# Nanobody substitutions against a CHASE domain-containing protein

The nanobody covers a mostly helical surface on a CHASE domain-containing protein from Alphaproteobacteria. Two helical stretches and the loop between them present several acidic side chains, mixed with polar and hydrophobic ones.

Target sequence, possibly one domain of the full protein: MQNWAIAIPWLLSILTIAVGGWQFWLKVDQANKEPFLRKQLELAFEASEVAAQLATTTDPETWEEARQGFWKLYWGPLAIVEDRDVEAAMVRFSKVIPDEPAAQITLPVDKLRVPSLELAHATRDLILESWNVKLAPLEGMGK

Starting nanobody: QVQLVESGGGLVQPGRSLRLSCAASGYPVGFGRSAWYRQAPGKQRELVASILTPSVINYADSVKGRFTISRDNGKNTVYLQMNSLKPEDTAVYYCNVDANGYWGQGTQVTVSS

Here is the predicted structure of the unmutated complex.
């Protein structure tokens, strides 16, 4: 009977230390992933901005720069964005981009508006999901 | 009402550096395209650098590797860092913001021994 009364406080202390260590390790792991996640969000946002310019600009110089910028992002840094909805929206948008020079195209290119909005929505969803991931570990820990 | 004020021009020796600034008011420089153009006497205005997003930047071939365009949205300012200046870079440099064609009055850059 006395051994149980002494052992219970020690068991609770060990559990508290183990939970504290696990919480610390989770926060270290999340901090190590933050720079990569931040870069993915920045790149998705830039792709959305470039797509919006392609869909709305009336300036041929801006349009050509945006088209070149879109393909640079698409074949380069956006290949490392690991979100299926953003990737799908990027692919759908890429299929609608005219290949002709801006001088042969009527600006703005209205058919790009819906695909650019779909990419913007996928980017918004990625941002919101990333925010929820940061909050979810704290909520789970507090219950 | 949009106003653009260029600064940072001057007379410098070849091989030196200058930093041009374009402070905007009445329009966020982060919306759309920002650019620097230059016009030498007797020549047509030419694009020097443009920035659409931090990852979508274009330079004229004559300035690649020497000039850097950037923006500071907090100060609402567009910059052009000009390194390794050559006499051929002598011109009036103009800031252009937004596809609507807002232009500054220009700042003179003279590269001469």
């Amino acid at each position: 009977m006395q051994n149980w009364a002494i052992a219970i406080p020690w068991l609770l202390s060990i559990l508290t230390i183990a939970v504290g260590g696990w919480q610390f390790w989770l926060k270290v792991d999340q901090a190590n992933k933050e720079p990569f996640l931040r870069k993915q969000l920045e790149l998705a946002f830039e792709a959305s901005e470039v797509a919006a310019q392609l869909a709305t600009t009336t300036d041929p110089e801006t349009w050509e720069e945006a088209r070149q910028g879109f393909w640079k992002l698409y074949w380069g840094p956006l290949a490392i964005v690991e979100d299926r909805d953003v990737e799908a929206a990027m692919v759908r948008f890429s299929k609608v981009i005219p290949d002709e020079p801006a001088a042969q195209i009527t600006l703005p290119v209205d058919k790009l508006r819906v695909p650019s909005l779909e990419l913007a929505h996928a980017t918004r969803d990625l941002i919101l999901e990333s925010w929820n991931v940061k909050l979810a570990p704290l909520e789970g820990m507090g219950k | 009402q949009v106003q653009l004020v260029e600064s940072g021009g001057g007379l410098v020796q070849p091989g030196r550096s200058l930093r041009l600034s374009c402070a905007a008011s009445g329009y966020p420089v982060g919306f759309g395209r920002s650019a620097w153009y230059r016009q030498a006497p007797g020549k047509q205005r030419e694009l020097v650098a443009s920035i659409l997003t931090p990852s979508v930047i274009n330079y004229a071939d004559s300035v690649k590797g020497r000039f850097t365009i950037s923006r500071d949205n907090g100060k609402n300012t567009v910059y052009l860092q000009m390194n390794s200046l050559k006499p051929e870079d002598t011109a009036v440099y103009y800031c252009n913001v937004d596809a609507n064609g807002y232009w500054g009055q220009g700042t003179q850059v003279t590269v001469s021994s």

All structures and binding outcomes here come from computation, and none has been measured.

In the starting model, the binder's R33 (CDR1), Y37 (framework) and S50 (CDR2) gather around target E61 and E65. Further along CDR2, T53, P54 and S55 meet target E46, while L52 and V56 rest against the helices. In CDR3, A99 touches the target's loop residue D59. Each mutant is built on the current lead and compared with it, beginning with this design.

## V56H

V56H scores far below the starting design. The CDR2 valine lies against target G69, where the absence of a side chain allows a close approach to the helix. With histidine, the model cannot place the binder reliably. A larger, more polar ring may not fit this spot, so valine stays.

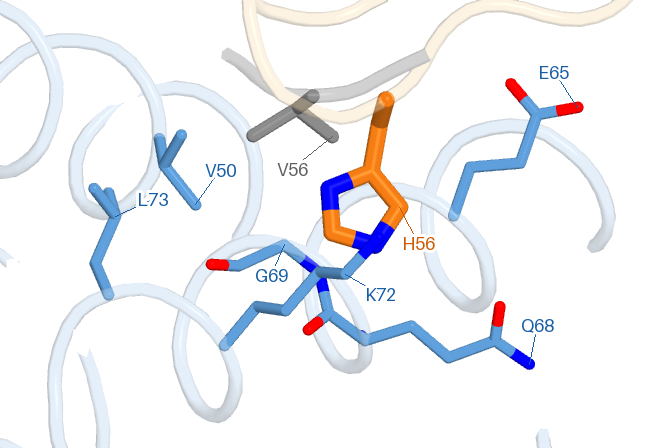
V56H beside target V50, E65, G69 and L73, with the old side chain in gray, the new one in orange and target residues in blue. Dashes in these pictures mark polar contacts in a single prediction; the text counts only contacts that most of the models share.

## R33Y and N58I

Together, R33Y and N58I are predicted to be strongly deleterious. Binder R33 forms salt bridges with target E61 and E65, whereas N58 in CDR2 only grazes target E65 and Q68. The mutant has no dependable docked arrangement. Losing a positive charge between two glutamates is a plausible cause, though the pair does not separate the two effects.

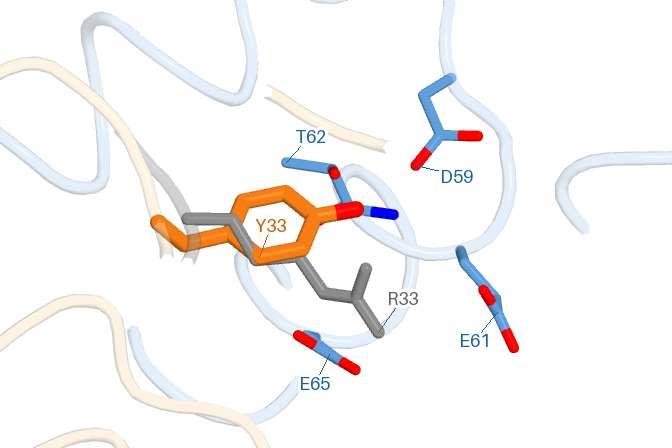
R33Y laid onto the earlier pose, near target D59, E61, T62 and E65.

## G32W and S50R

The mutant carrying G32W and S50R underperforms badly in silico. In the current lead, G32 of CDR1 brushes target Q53, and binder S50 hydrogen-bonds to target E65. Both substitutions add considerable bulk, and the binder's placement becomes uncertain. Arginine would complement the nearby acids in charge, so crowding or an altered loop shape seems a likelier problem, from either substitution or both.

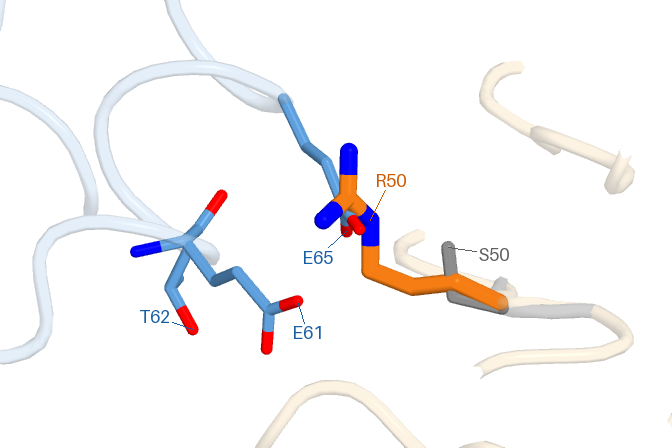
S50R superimposed on the earlier pose, with target E61, T62 and E65.

## L52Y and T53D

L52Y with T53D is far inferior by the score. In CDR2, L52 sits against target Q53 and A66, and T53 hydrogen-bonds to target E46. No convincing complex emerges for the mutant. Aspartate could be repelled by that glutamate, and tyrosine could bring a hydroxyl where it has no partner, but neither effect is isolated.

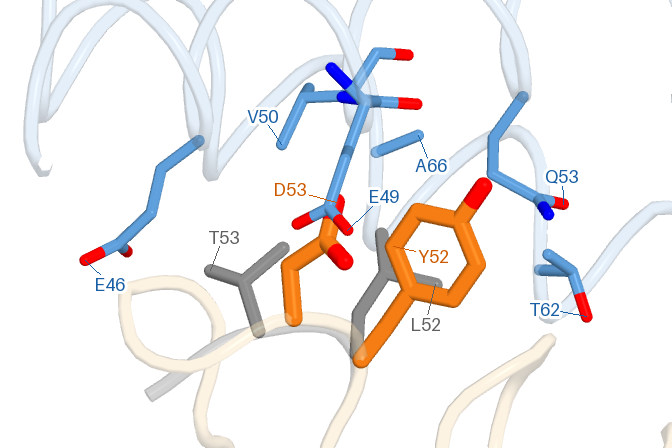
L52Y and T53D laid onto the earlier pose, among target E46, E49, Q53 and A66.

## N100K

N100K outperforms the starting design in silico and becomes the current lead. The asparagine in CDR3 has no consistent contact with the target. Lysine reaches target D59 and E61, lying against both and forming a salt bridge with E61. The gain probably comes from putting a flexible, positive side chain within reach of this acidic patch.

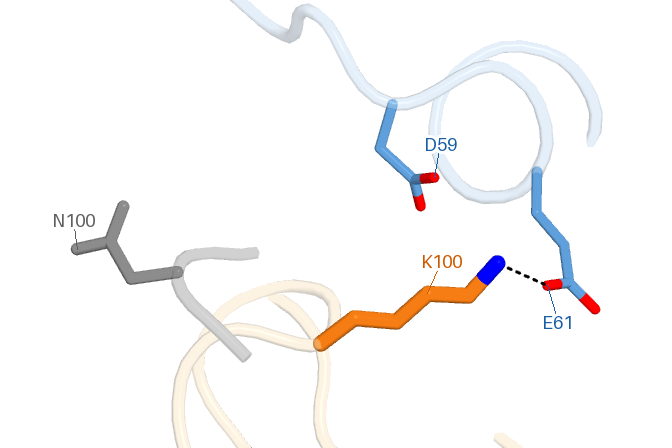
N100K beside target D59 and E61, with the old binder laid onto the new pose.

## T53M and S55T

Combining T53M and S55T is predicted to destabilize the complex severely. Both original CDR2 residues hydrogen-bond to target E46, and S55 adds a backbone hydrogen bond to it. The mutant cannot be positioned with confidence. Methionine removes one hydroxyl, while threonine keeps the other but adds a methyl group beside it, so either could upset the bonding around the glutamate.

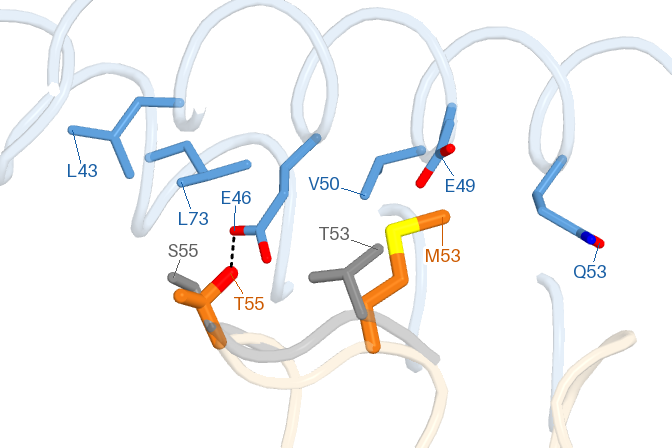
T53M and S55T near target L43, E46, E49 and V50.

## R33F

R33F scores far below the current lead. The arginine lies along target E61, T62 and E65 and pairs with both acids. Phenylalanine offers bulk without charge or hydrogen-bond donors, and no well-defined binding mode remains. This single substitution suggests that the charge matters, in keeping with the earlier mutant containing R33Y.

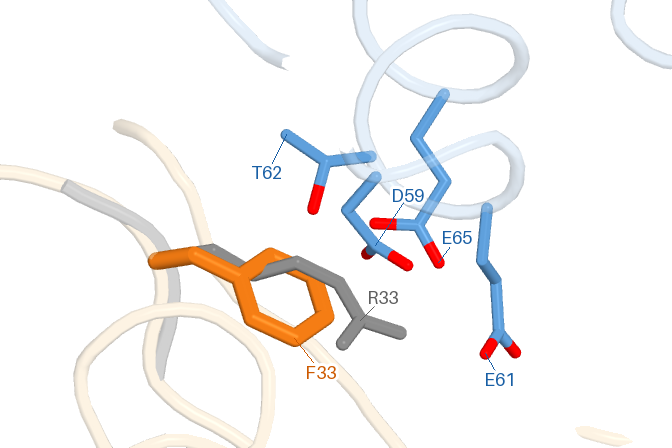
R33F superimposed on the earlier pose, beside target D59, E61, T62 and E65.

## S50G

S50G is predicted to be highly deleterious. Glycine removes the hydroxyl that hydrogen-bonds to target E65, and the model no longer settles on a pose. It may also loosen the backbone at the base of CDR2. Taken with the mutant containing S50R, this points toward a side chain that is both small and able to hydrogen-bond.

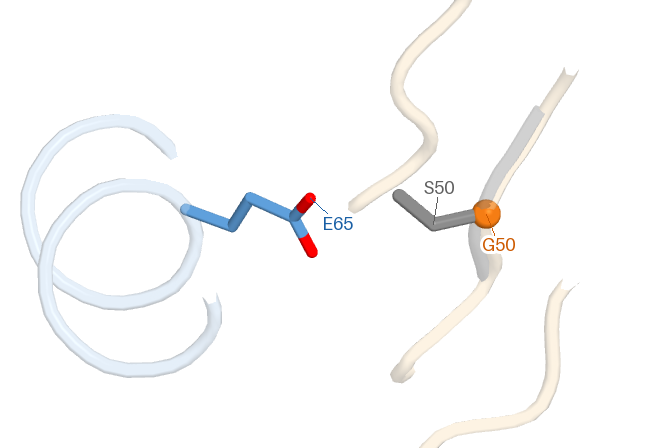
S50G laid onto the earlier pose, opposite target E65.

## A99S

A99S is superior by the score and joins N100K in the current lead. The alanine rests against target D59, whereas serine hydrogen-bonds to target T62. Elsewhere, binder R33 loses its packing against target E61 but keeps the salt bridge. The added hydroxyl appears to give CDR3 a useful polar contact for very little extra volume.

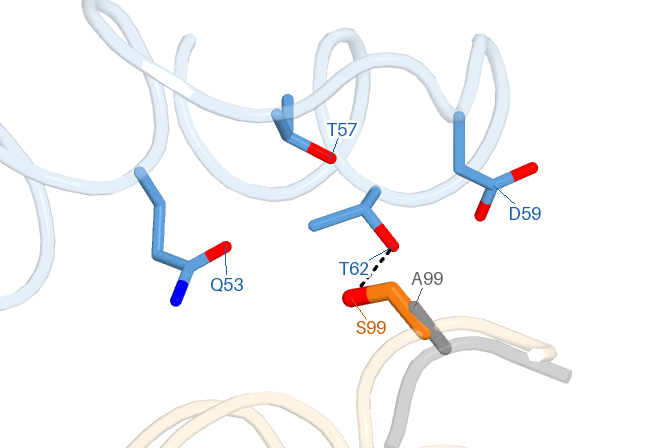
A99S among target Q53, T57, D59 and T62.

## S55Y

S55Y underperforms the current lead by a wide margin in silico. Tyrosine leans on target L43 and E46, but the hydrogen bonds from position 55 to E46 disappear.

The changes spread across the interface. Binder P54 loses its packing with target E46, as does binder N58 with target E65. In CDR3, S99 switches its hydrogen bond from target T62 to D59, and K100 gains one to target T58. The ring seems to shift the binder, and the new contacts apparently do not make up for those lost.

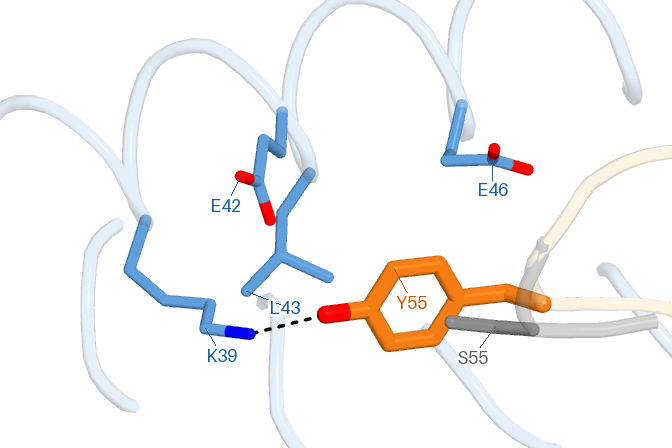
S55Y near target K39, E42, L43 and E46.

## L52F

L52F is predicted to be about neutral, so the current lead keeps leucine. Phenylalanine retains the contacts with target Q53 and A66 and extends to T62 and E65. Binder Y37 gains packing with target E61, and binder V56 with target V50 and L73, while binder R33 loses its packing with target E65. Position 52 evidently accommodates a larger hydrophobic group, but the broader contact brings no clear advantage.

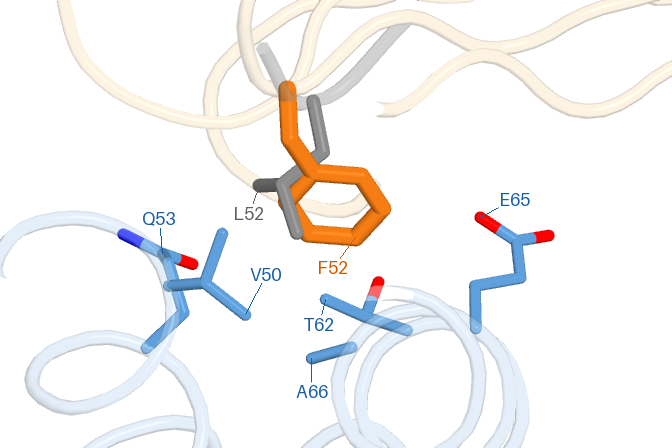
L52F surrounded by target V50, Q53, T62, E65 and A66.

## V56I

By the score, V56I is far inferior to the current lead. Isoleucine adds just one methylene group to the side chain facing target G69, yet the binder loses its reliable placement. Since histidine also fares poorly, a tight limit on size explains both results better than polarity does.

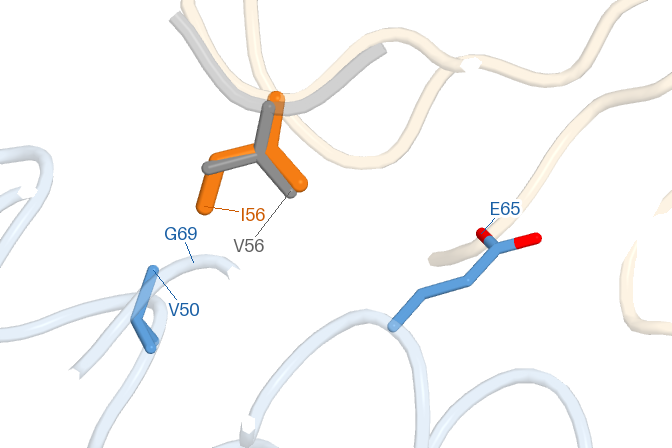
V56I beside target V50, E65 and G69.

## K100I

K100I is predicted to destabilize the complex greatly. In the current lead, the lysine forms salt bridges with both target D59 and E61. Isoleucine, shorter and uncharged, makes only glancing contact with D59. This supports the idea that charge pairing underlies the benefit of lysine.

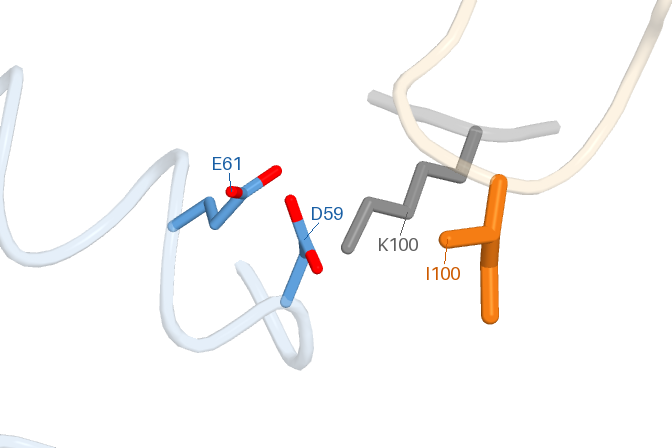
K100I opposite target D59 and E61.

## K100R

K100R scores far below the current lead. Arginine preserves the positive charge, but it holds no persistent contact with the target, and the salt bridges to target D59 and E61 are gone. Charge alone therefore seems insufficient. The broad guanidinium group may fit less well than lysine's compact amine, though the contacts do not show why.

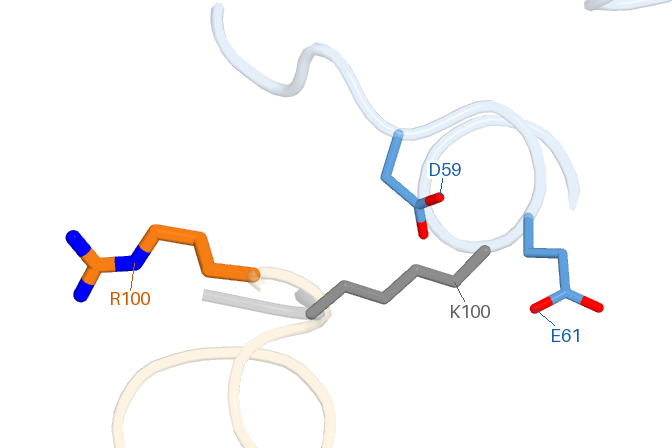
K100R with target D59 and E61.

## L52T

L52T is predicted to be severely deleterious. Leucine spans target Q53 and A66, and with threonine no trustworthy complex is obtained. The shorter, more polar side chain probably leaves this space underfilled, a reading consistent with the tolerance for phenylalanine.

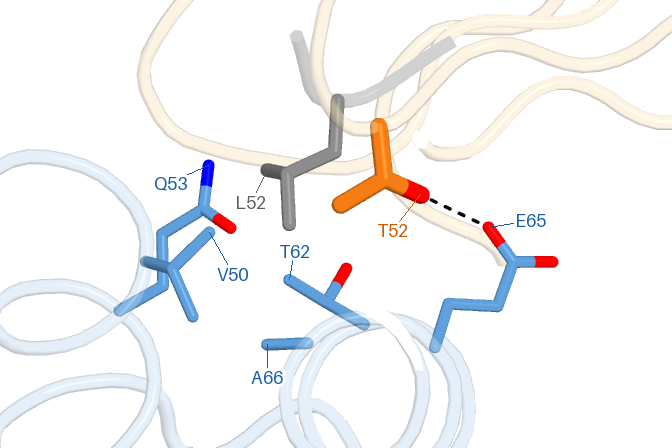
L52T laid onto the earlier pose, among target V50, Q53, T62, E65 and A66.

## F31S and L52I

F31S with L52I scores above the current lead, and both substitutions are kept. In CDR1, F31 has no lasting target contact, and its serine replacement lightly touches target Q53. At position 52, isoleucine keeps the contact with target A66 and trades Q53 for E65. Binder R33 also regains its packing against target E61. The gain could come from a better hydrophobic fit, from a change in CDR1, or from both, since neither substitution is tested alone.

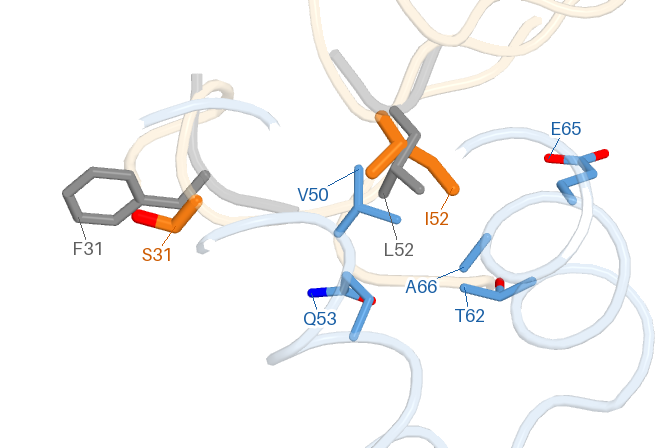
L52I and F31S near target V50, Q53, T62, E65 and A66.

## The resulting design

The best design overall carries F31S, L52I, A99S and N100K. It scores far above the starting nanobody, and its interface is predicted with moderate confidence.

Final sequence: QVQLVESGGGLVQPGRSLRLSCAASGYPVGSGRSAWYRQAPGKQRELVASIITPSVINYADSVKGRFTISRDNGKNTVYLQMNSLKPEDTAVYYCNVDSKGYWGQGTQVTVSS

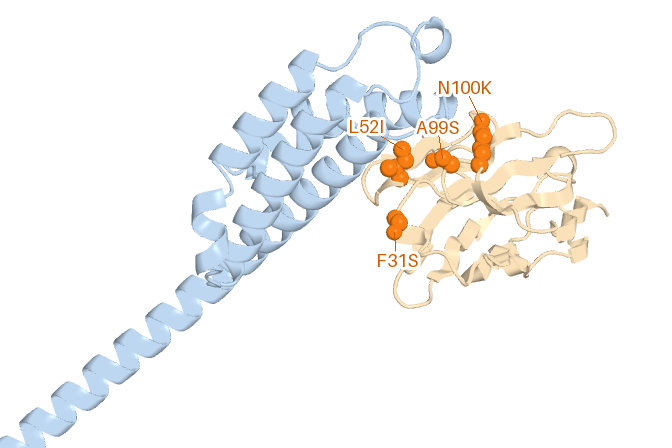
The whole final complex, with the target in pale blue, the binder in pale orange and side chains that differ from the start as orange spheres.

## What this target wants from a binder

The predictions favor precisely placed positive charges. Arginine at binder position 33 pairs with target E61 and E65, and lysine at 100 pairs with target D59 and E61.

They also favor small hydroxyl-bearing side chains: binder S50 for target E65, binder S99 for target T62, and binder T53 and S55 for target E46. The binder's P54 and Y37 support these patches, though neither is varied here.

Against the helices, the modelled preference is for hydrophobic groups of suitable size. Binder position 52 accepts leucine or phenylalanine, and isoleucine does well in combination with S31. Position 56 favors valine opposite target G69.

The computed results argue against enlarging position 56, placing an aromatic ring at 33 or 55, removing the hydroxyl at 50, or making 52 small and polar. Even conservative substitutions call for caution, since V56I and K100R both carry large predicted penalties.